# Mutating a minibinder against a bacterial antitoxin-like protein

The target is an antitoxin Xre/MbcA/ParS-like toxin-binding domain-containing protein from Gammaproteobacteria, possibly just one domain of it.

Target sequence: MHLIKLSEVNHSEKTLTQAVLQVTQMLGIYHAELARILRVQCSDIGELSNAENIIVINSTAWSQAEKYIELYELLYNLQSGDEALVNNWLRKKNKKLNGTPLYLMVDELRIDDVLEVLKKD

Its site is mostly helical and faces a minibinder of 69 residues.

Starting binder: NEPDLENMTFKEFKRFMEERFGEEFEENPVAMEFVEQGELDEDEDDPEYRRRLMVIFRDIYEEFAAAAA

Predicted structure:
């Protein structure tokens, strides 16, 4: 698991797309879950994974991708880059959120609430 | 007929989607990853996990249903 800083990757569509795919792999998130986070369809994620497409600047997917990468950066720093602690944080019920962070992001589309908790830590 | 997605297992959902959409579904790597890997990772005793299934099954179904329209 390695650090990705949002400020270093959000200047080009190609670099941001690669960062999103790397974060997804490092967090063990299914591509169908990524589709929900970015608010796109499964086929759209398939095209990103095959390098057939990119996340377009100023799209909804771009805005969600920036939040997703920022969430990863904050969580990585909070857990000092420990892969087990990062993955456990996403998958354990969180008292401040009254729910599991990953499921809130994917199922309820509440990535902003998860980010808020991480910014206060 | 609208499928009863809320009561499907991963295996049932996969079979339903294969029967309804055929090659279009079977050749989608993201949808196939979810149904195949999700079956391996399934925790039937976790009700939060079951709610997660319903949402994603619905999104996948609606994507293919819209493409067929």
């Amino acid at each position: 698991m390695h650090l990705i800083k949002l400020s270093e990757v959000n200047h080009s569509e190609k670099t941001l797309t690669q960062a999103v795919l790397q974060v997804t792999q490092m967090l063990g998130i299914y591509h169908a879950e990524l589709a929900r986070i970015l608010r796109v369809q499964c086929s759209d994620i398939g095209e990103l994974s095959n390098a057939e497409n990119i996340i377009v600047i100023n799209s909804t997917a771009w805005s969600q991708a920036e939040k997703y990468i920022e969430l990863y950066e904050l969580l990585y720093n909070l857990q000092s880059g420990d892969e087990a602690l990062v993955n456990n944080w996403l998958r354990k019920k969180n008292k401040k959120l009254n729910g599991t962070p990953l499921y809130l992001m994917v199922d309820e589309l509440r990535i902003d609430d998860v980010l808020e908790v991480l910014k206060k830590d | 007929n609208e499928p009863d997605l809320e009561n499907m297992t991963f295996k049932e959902f996969k079979r339903f989607m294969e029967e309804r959409f055929g090659e279009e579904f079977e050749e989608n790597p993201v949808a196939m990853e979810f149904v195949e890997q999700g079956e391996l990772d399934e925790d039937e005793d976790d009700p939060e996990y079951r709610r997660r299934l319903m949402v994603i099954f619905r999104d996948i179904y609606e994507e293919f249903a819209a493409a067929a329209a």

The site offers nonpolar surface at target Tyr30, Ala32, Tyr103 and Val106, and charges at target Glu33, Arg36 and Asp107. Both chains start with a Glu33.

All structures and binding outcomes here come from computation, not experiment. Each design mutates the running best, initially the starting binder.

## Design 1: Val30 to Leu, Glu33 to Asp

Following these mutations, how does the binder compare with the running best?

Result: It is predicted to bind far worse. Binder Val30 originally nestles against target His31, Ala32, Cys42 and Ile45, while binder Glu33 hydrogen-bonds to His31. Leucine may fit poorly and the shorter aspartate may fall short, but the variant has no reliable pose to confirm either.

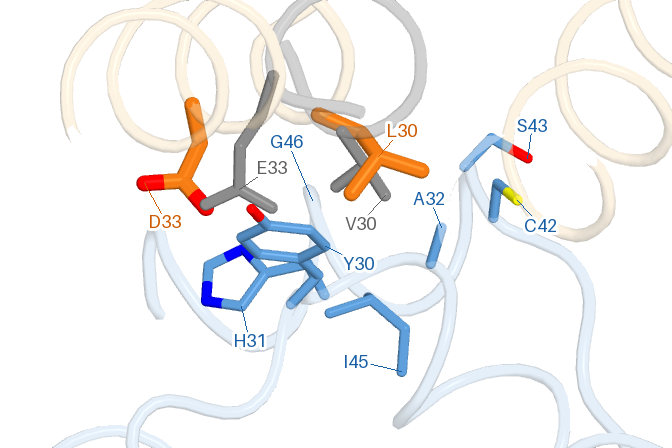
Val30 to Leu and Glu33 to Asp near target His31 and Cys42, with old side chains gray, new ones orange and target residues blue. The close-ups each come from a single predicted structure, whose polar contacts are dashed; only those that persist from model to model count as bonds in the text.

## Design 2: Glu33 to Asp, Arg52 to Ala

Would these mutations hurt how the binder sticks?

Result: Yes, they are predicted to hurt. Binder Arg52 forms a salt bridge with target Glu33 and lies against Tyr103 and Asp107. Alanine lacks that charge and reach, though the new placement is uncertain and the aspartate may also contribute.

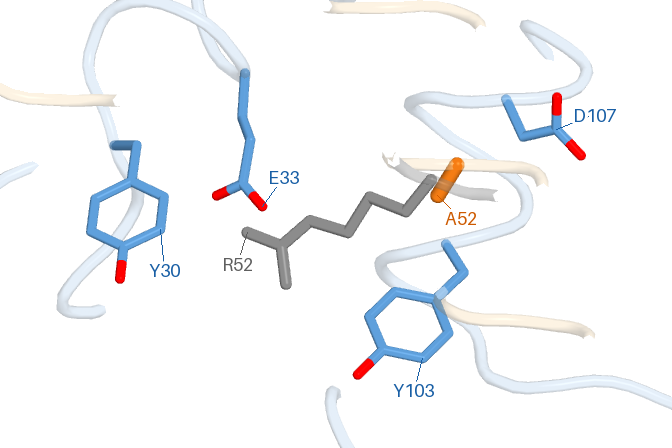
Arg52 to Ala near target Glu33, Tyr103 and Asp107.

## Design 3: Arg52 to Glu, Val55 to Gln

Does this pair improve complementarity at the interface?

Result: No, predicted binding worsens sharply. Binder Val55 rests against target Arg36 and Asp107, where glutamine may be too long. Glutamate at binder position 52 could repel target Glu33 and Asp107. Both are inferences, as no dependable pose emerges.

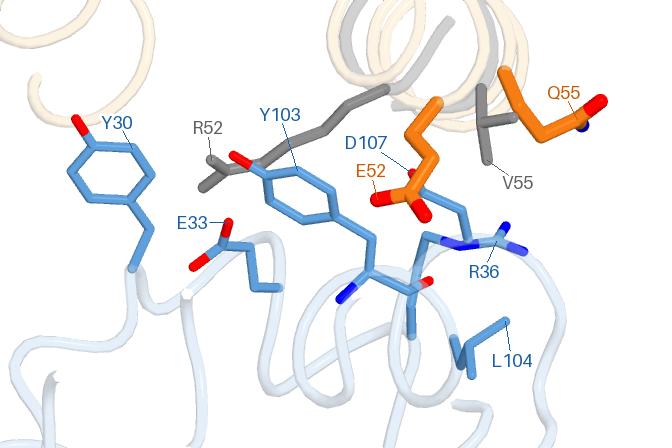
Arg52 to Glu and Val55 to Gln, overlaid on the earlier pose, near target Glu33, Arg36 and Asp107.

## Design 4: Val30 to Ile, Phe34 to Tyr

How does binding now compare with the running best?

Result: It is computed to be much weaker. Binder Phe34 sits against target Tyr30 and Ala32, beside the patch that binder Val30 covers. These small additions may crowd a snug surface, but the new contacts are unresolved.

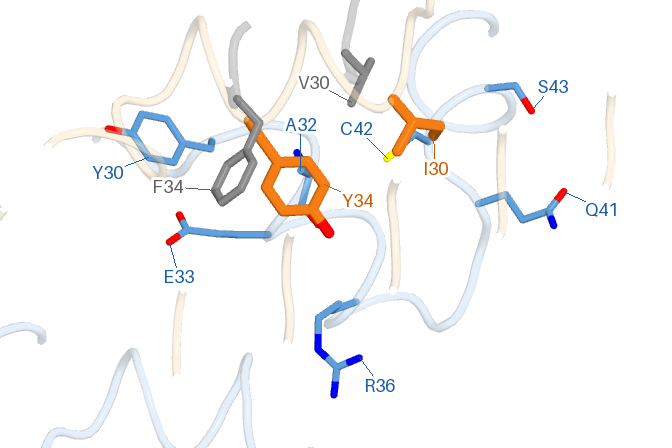
Val30 to Ile and Phe34 to Tyr, overlaid on the earlier pose, near target Tyr30, Ala32 and Cys42.

## Design 5: Val30 to Tyr, Gln37 to Phe

Would these aromatic side chains hurt binding?

Result: Yes, a large loss is predicted. Binder Gln37 originally leans on target Tyr30. The variant cannot be placed reliably; one possibility is that tyrosine overfills the space of binder Val30.

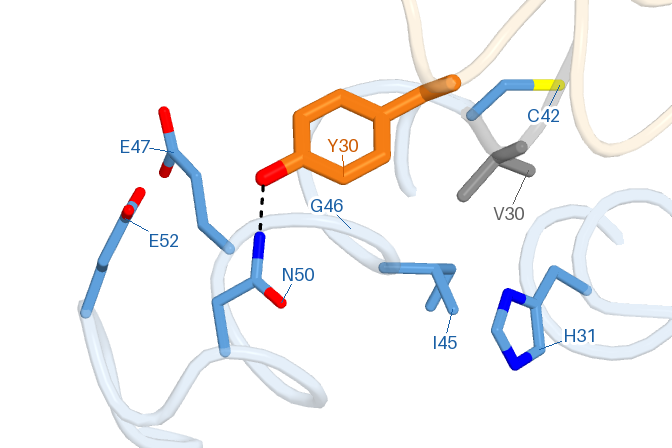
Val30 to Tyr near target His31, Cys42 and Ile45.

## Design 6: Arg52 to Leu, Ile56 to Ser

Do these mutations improve the fit?

Result: No, modelled binding is far worse. Binder Ile56 touches target Arg36 and Val106. Serine offers less nonpolar surface, and leucine cannot keep the salt bridge to target Glu33. Either could matter, but the pose is uncertain.

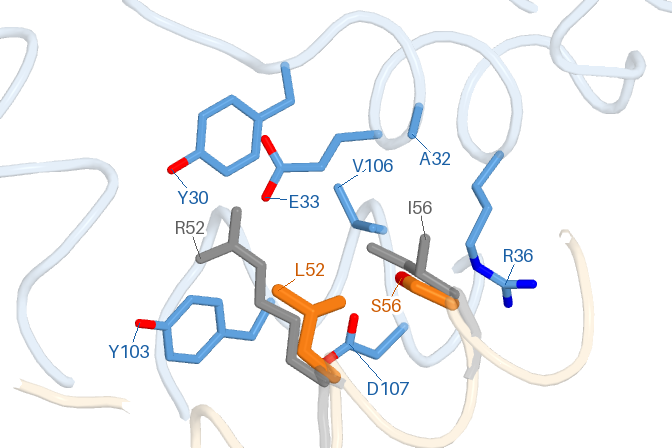
Arg52 to Leu and Ile56 to Ser, overlaid on the earlier pose, near target Glu33, Tyr103 and Val106.

## Design 7: Val30 to Asp, Leu40 to Glu

With these acids added, how does the binder compare?

Result: It is expected to bind far worse. Binder Leu40, in a loop, has no lasting target contact. Burying a charge in place of binder Val30 is plausibly costly, though no trustworthy pose shows this.

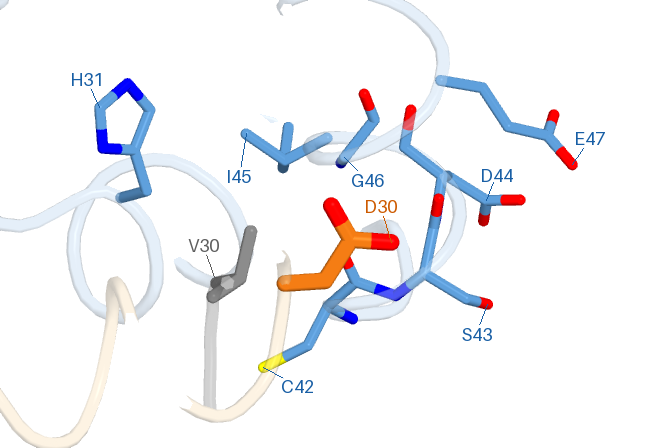
Val30 to Asp, overlaid on the earlier pose, near target His31, Cys42 and Ile45.

## Design 8: Glu33 to His, Glu48 to Arg

Would replacing these glutamates hurt binding?

Result: Yes, it is predicted to hurt greatly. Binder Glu33 hydrogen-bonds to target His31, while binder Glu48 hydrogen-bonds to target Thr100 and touches Tyr103. Losing the carboxylates may break those bonds; the new arrangement is unclear.

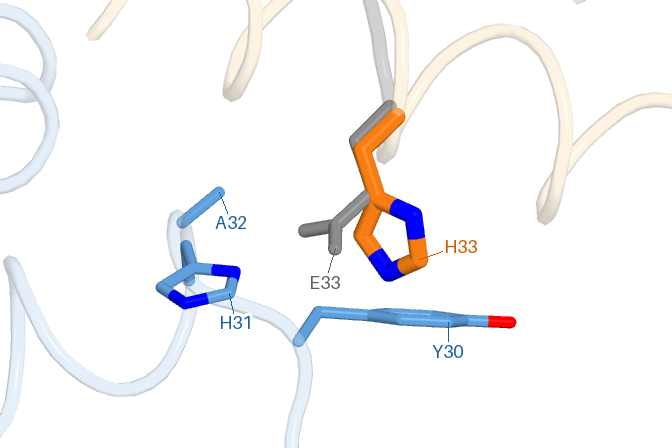
Glu33 to His, overlaid on the earlier pose, near target Tyr30, His31 and Ala32.

## Design 9: Arg52 to Tyr, Met54 to Ala

Does this pair improve complementarity?

Result: Yes, predicted binding improves greatly, and both mutations enter the running best. Binder Tyr52 replaces the salt bridge to target Glu33 with a hydrogen bond and lies against Glu33, Tyr103 and Val106. A ring with a polar tip seems to suit this mixed surface. Binder position 54 makes no steady target contact before or after, but its contribution cannot be excluded.

Elsewhere, binder Asp46 and Glu48 gain salt bridges to target Lys93, while binder Asp41 loses its hydrogen bond to target Tyr30.

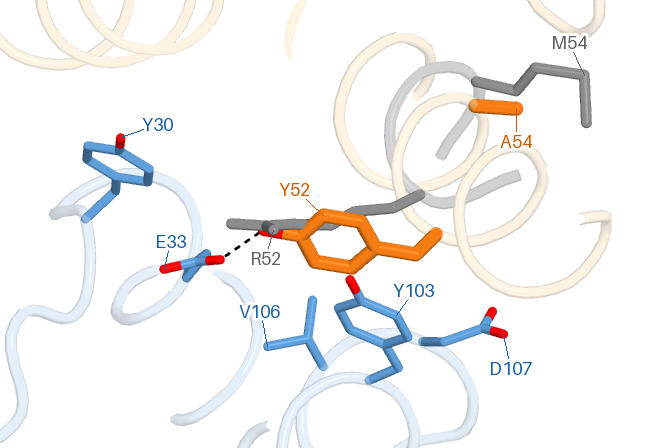
Arg52 to Tyr and Met54 to Ala, with target Glu33, Tyr103 and Val106.

## Design 10: Glu33 to Leu, Asp59 to Glu

Following these mutations, how does the binder compare with the running best?

Result: It is predicted to bind far worse. Leucine's side chain cannot hydrogen-bond to target His31, and lengthening binder Asp59 may misalign its salt bridge with target Arg36. No reliable pose settles the cause.

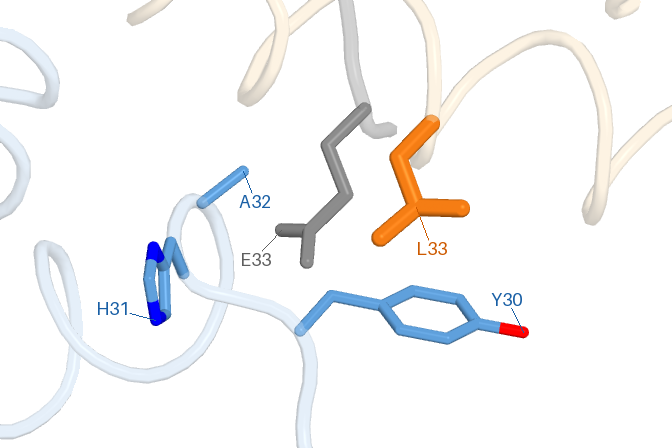
Glu33 to Leu near target Tyr30, His31 and Ala32.

## Design 11: Phe34 to Leu, Asp59 to Trp

Would this pair loosen the binder's hold?

Result: Yes, weaker binding is predicted. Binder Leu34 still touches target Tyr30 and Ala32. Binder Trp59 spreads across target Ala35, Arg36, Gln41 and Cys42 but gives up the salt bridge, a loss the broader packing may not repay.

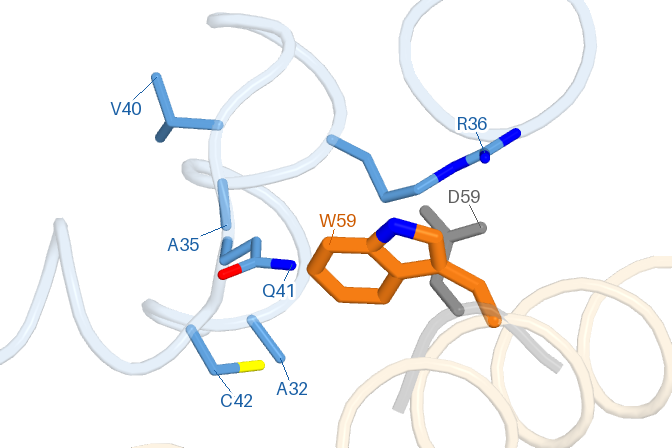
Asp59 to Trp near target Ala35, Arg36, Gln41 and Cys42.

## Design 12: Ala31 to Leu, Glu63 to Phe

Do these nonpolar side chains improve the fit?

Result: No, computed binding drops steeply. Binder Ala31 has no regular target partner, but binder Glu63 hydrogen-bonds to target Ser43 and the backbone of Cys42 and Ser43. Phenylalanine cannot do this, which may explain the drop, although the variant's pose is unresolved.

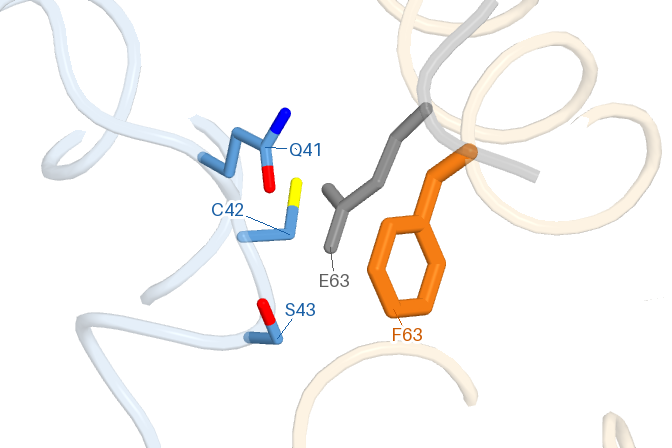
Glu63 to Phe near target Gln41, Cys42 and Ser43.

## Design 13: Leu40 to Pro, Val55 to Thr

How does this binder compare with the running best?

Result: It is predicted to bind better, and both mutations carry forward. Binder Thr55, similar in shape to valine, stays against target Arg36 and Asp107 and adds a hydrogen bond to Asp107. Binder Ile56 gains contact with target Glu33. Binder Pro40 has no steady target contact but might stiffen its loop, so neither mutation earns sole credit.

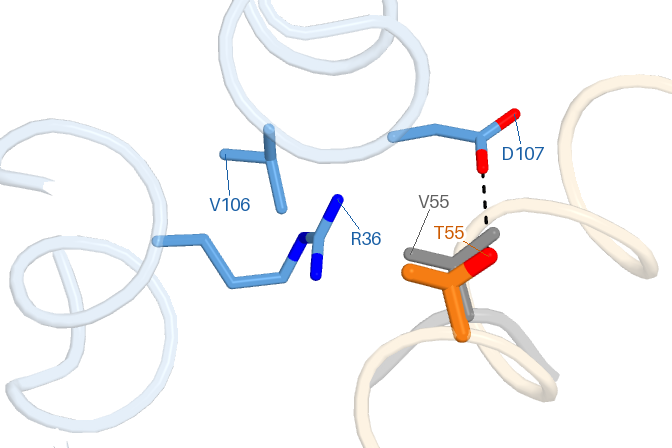
Val55 to Thr near target Arg36, Val106 and Asp107.

## Design 14: Glu33 to Arg, Ile56 to Val

Would these mutations hurt binding?

Result: Yes, a severe loss is expected. Arginine reverses the charge facing target His31, while valine trims a side chain resting on target Glu33 and Val106. Either may contribute; the new contacts cannot be assigned.

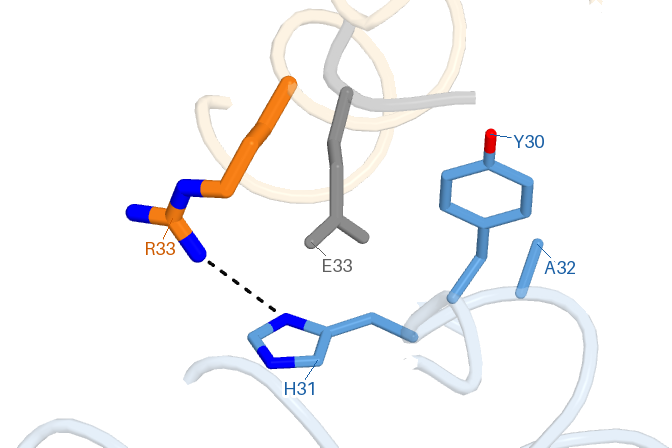
Glu33 to Arg near target Tyr30, His31 and Ala32.

## Design 15: Glu48 to Trp, Tyr52 to Lys

Does this pair improve complementarity?

Result: No, predicted binding is far worse. Binder Trp48 touches target Tyr103 and Leu104 but forfeits glutamate's bonds to Lys93 and Thr100. Binder Asp46 also loses target Lys93. Binder Lys52 forms a salt bridge with target Glu33, apparently too little compensation.

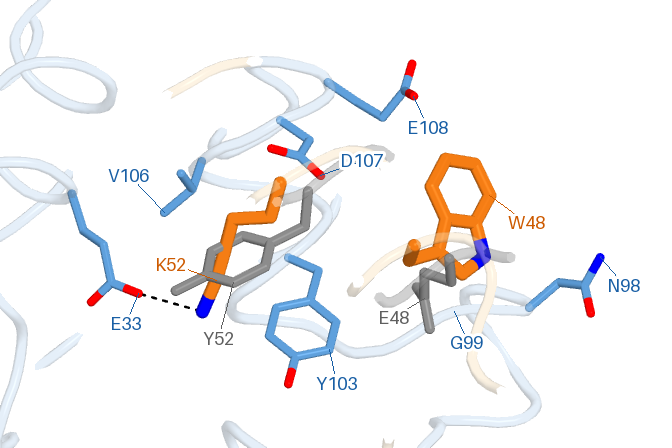
Glu48 to Trp and Tyr52 to Lys near target Glu33, Tyr103 and Val106.

## Design 16: Asp46 to Asn, Glu63 to Leu

With these charges removed, how does the binder compare?

Result: It is modelled to bind worse. Binder Asn46 no longer holds target Lys93, and binder Glu48 loses its salt bridge there too. Binder Leu63 only grazes target Cys42 and Ser43. The missing polar contacts probably explain the decline.

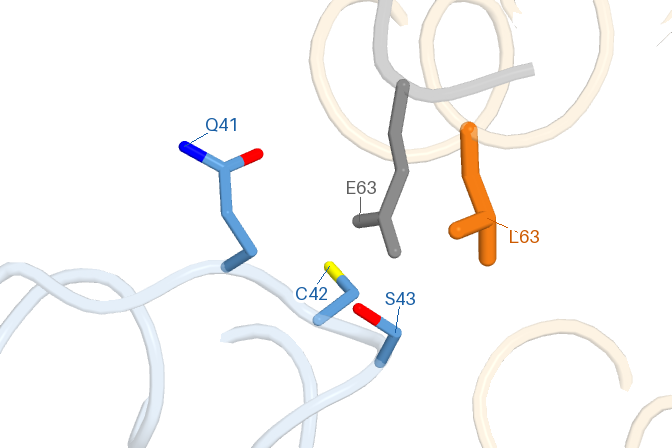
Glu63 to Leu near target Gln41, Cys42 and Ser43.

## Design 17: Glu26 to Leu, Gln37 to Asp

Would these mutations hurt how the binder sticks?

Result: No, they are predicted to help, and both are kept. Binder Asp37 exchanges packing against target Tyr30 for a backbone-mediated hydrogen bond. Binder Asp41 gains a hydrogen bond to target Tyr103, and binder Arg51 a salt bridge to target Asp107. Binder position 26 has no lasting target contact either way, so the gain may reflect a subtle repositioning caused by either mutation.

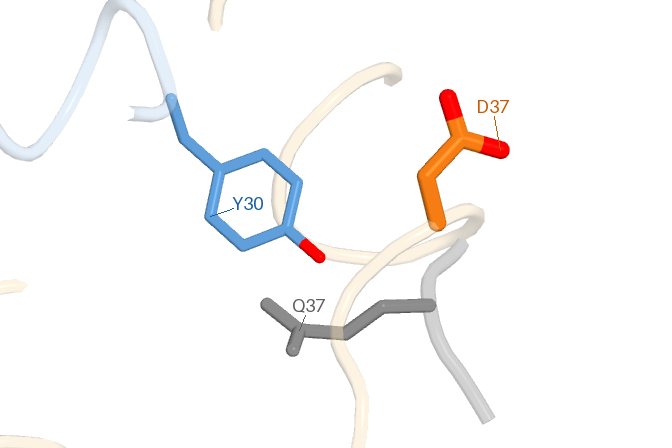
Gln37 to Asp beside target Tyr30.

## The overall best

Design 17 is the overall best, predicted to bind far better than the start. It carries Glu26 to Leu, Gln37 to Asp, Leu40 to Pro, Arg52 to Tyr, Met54 to Ala and Val55 to Thr.

Final binder: NEPDLENMTFKEFKRFMEERFGEEFLENPVAMEFVEDGEPDEDEDDPEYRRYLATIFRDIYEEFAAAAA

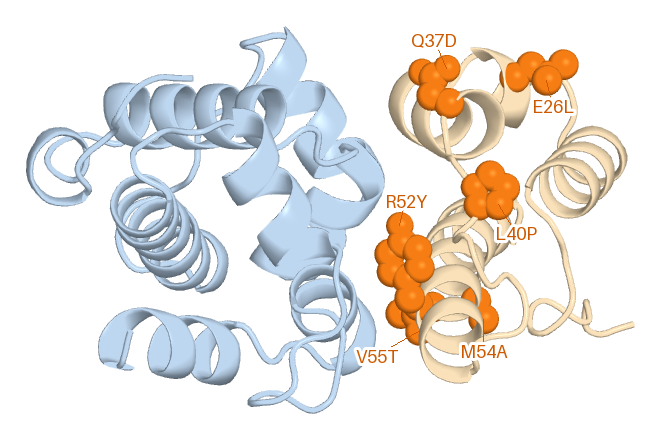
The final complex, with the target pale blue, the binder pale orange and mutated side chains as orange spheres.

## What this target wants

On the binder's third helix, the predictions favor compact Val30 against target His31, Ala32 and Cys42, and a glutamate at position 33 to hydrogen-bond with His31. Binder Phe34 and Asp37 both engage target Tyr30.

On the fourth helix, they favor Tyr52 and nonpolar Ile56 over target Glu33 and Val106, with small, polar Thr55 bonding to target Asp107. Charged binder residues surround this patch: loop residue Asp46 and Glu48 meet target Lys93, Arg51 meets target Asp107 and Glu108, Asp59 meets target Arg36, and Glu63 meets target Cys42 and Ser43.

Because mutations come in pairs, these single-position preferences remain inferences. The predictions argue against enlarging or charging binder Val30, replacing binder Glu33, or trading the acids at binder positions 48, 59 and 63 for nonpolar bulk.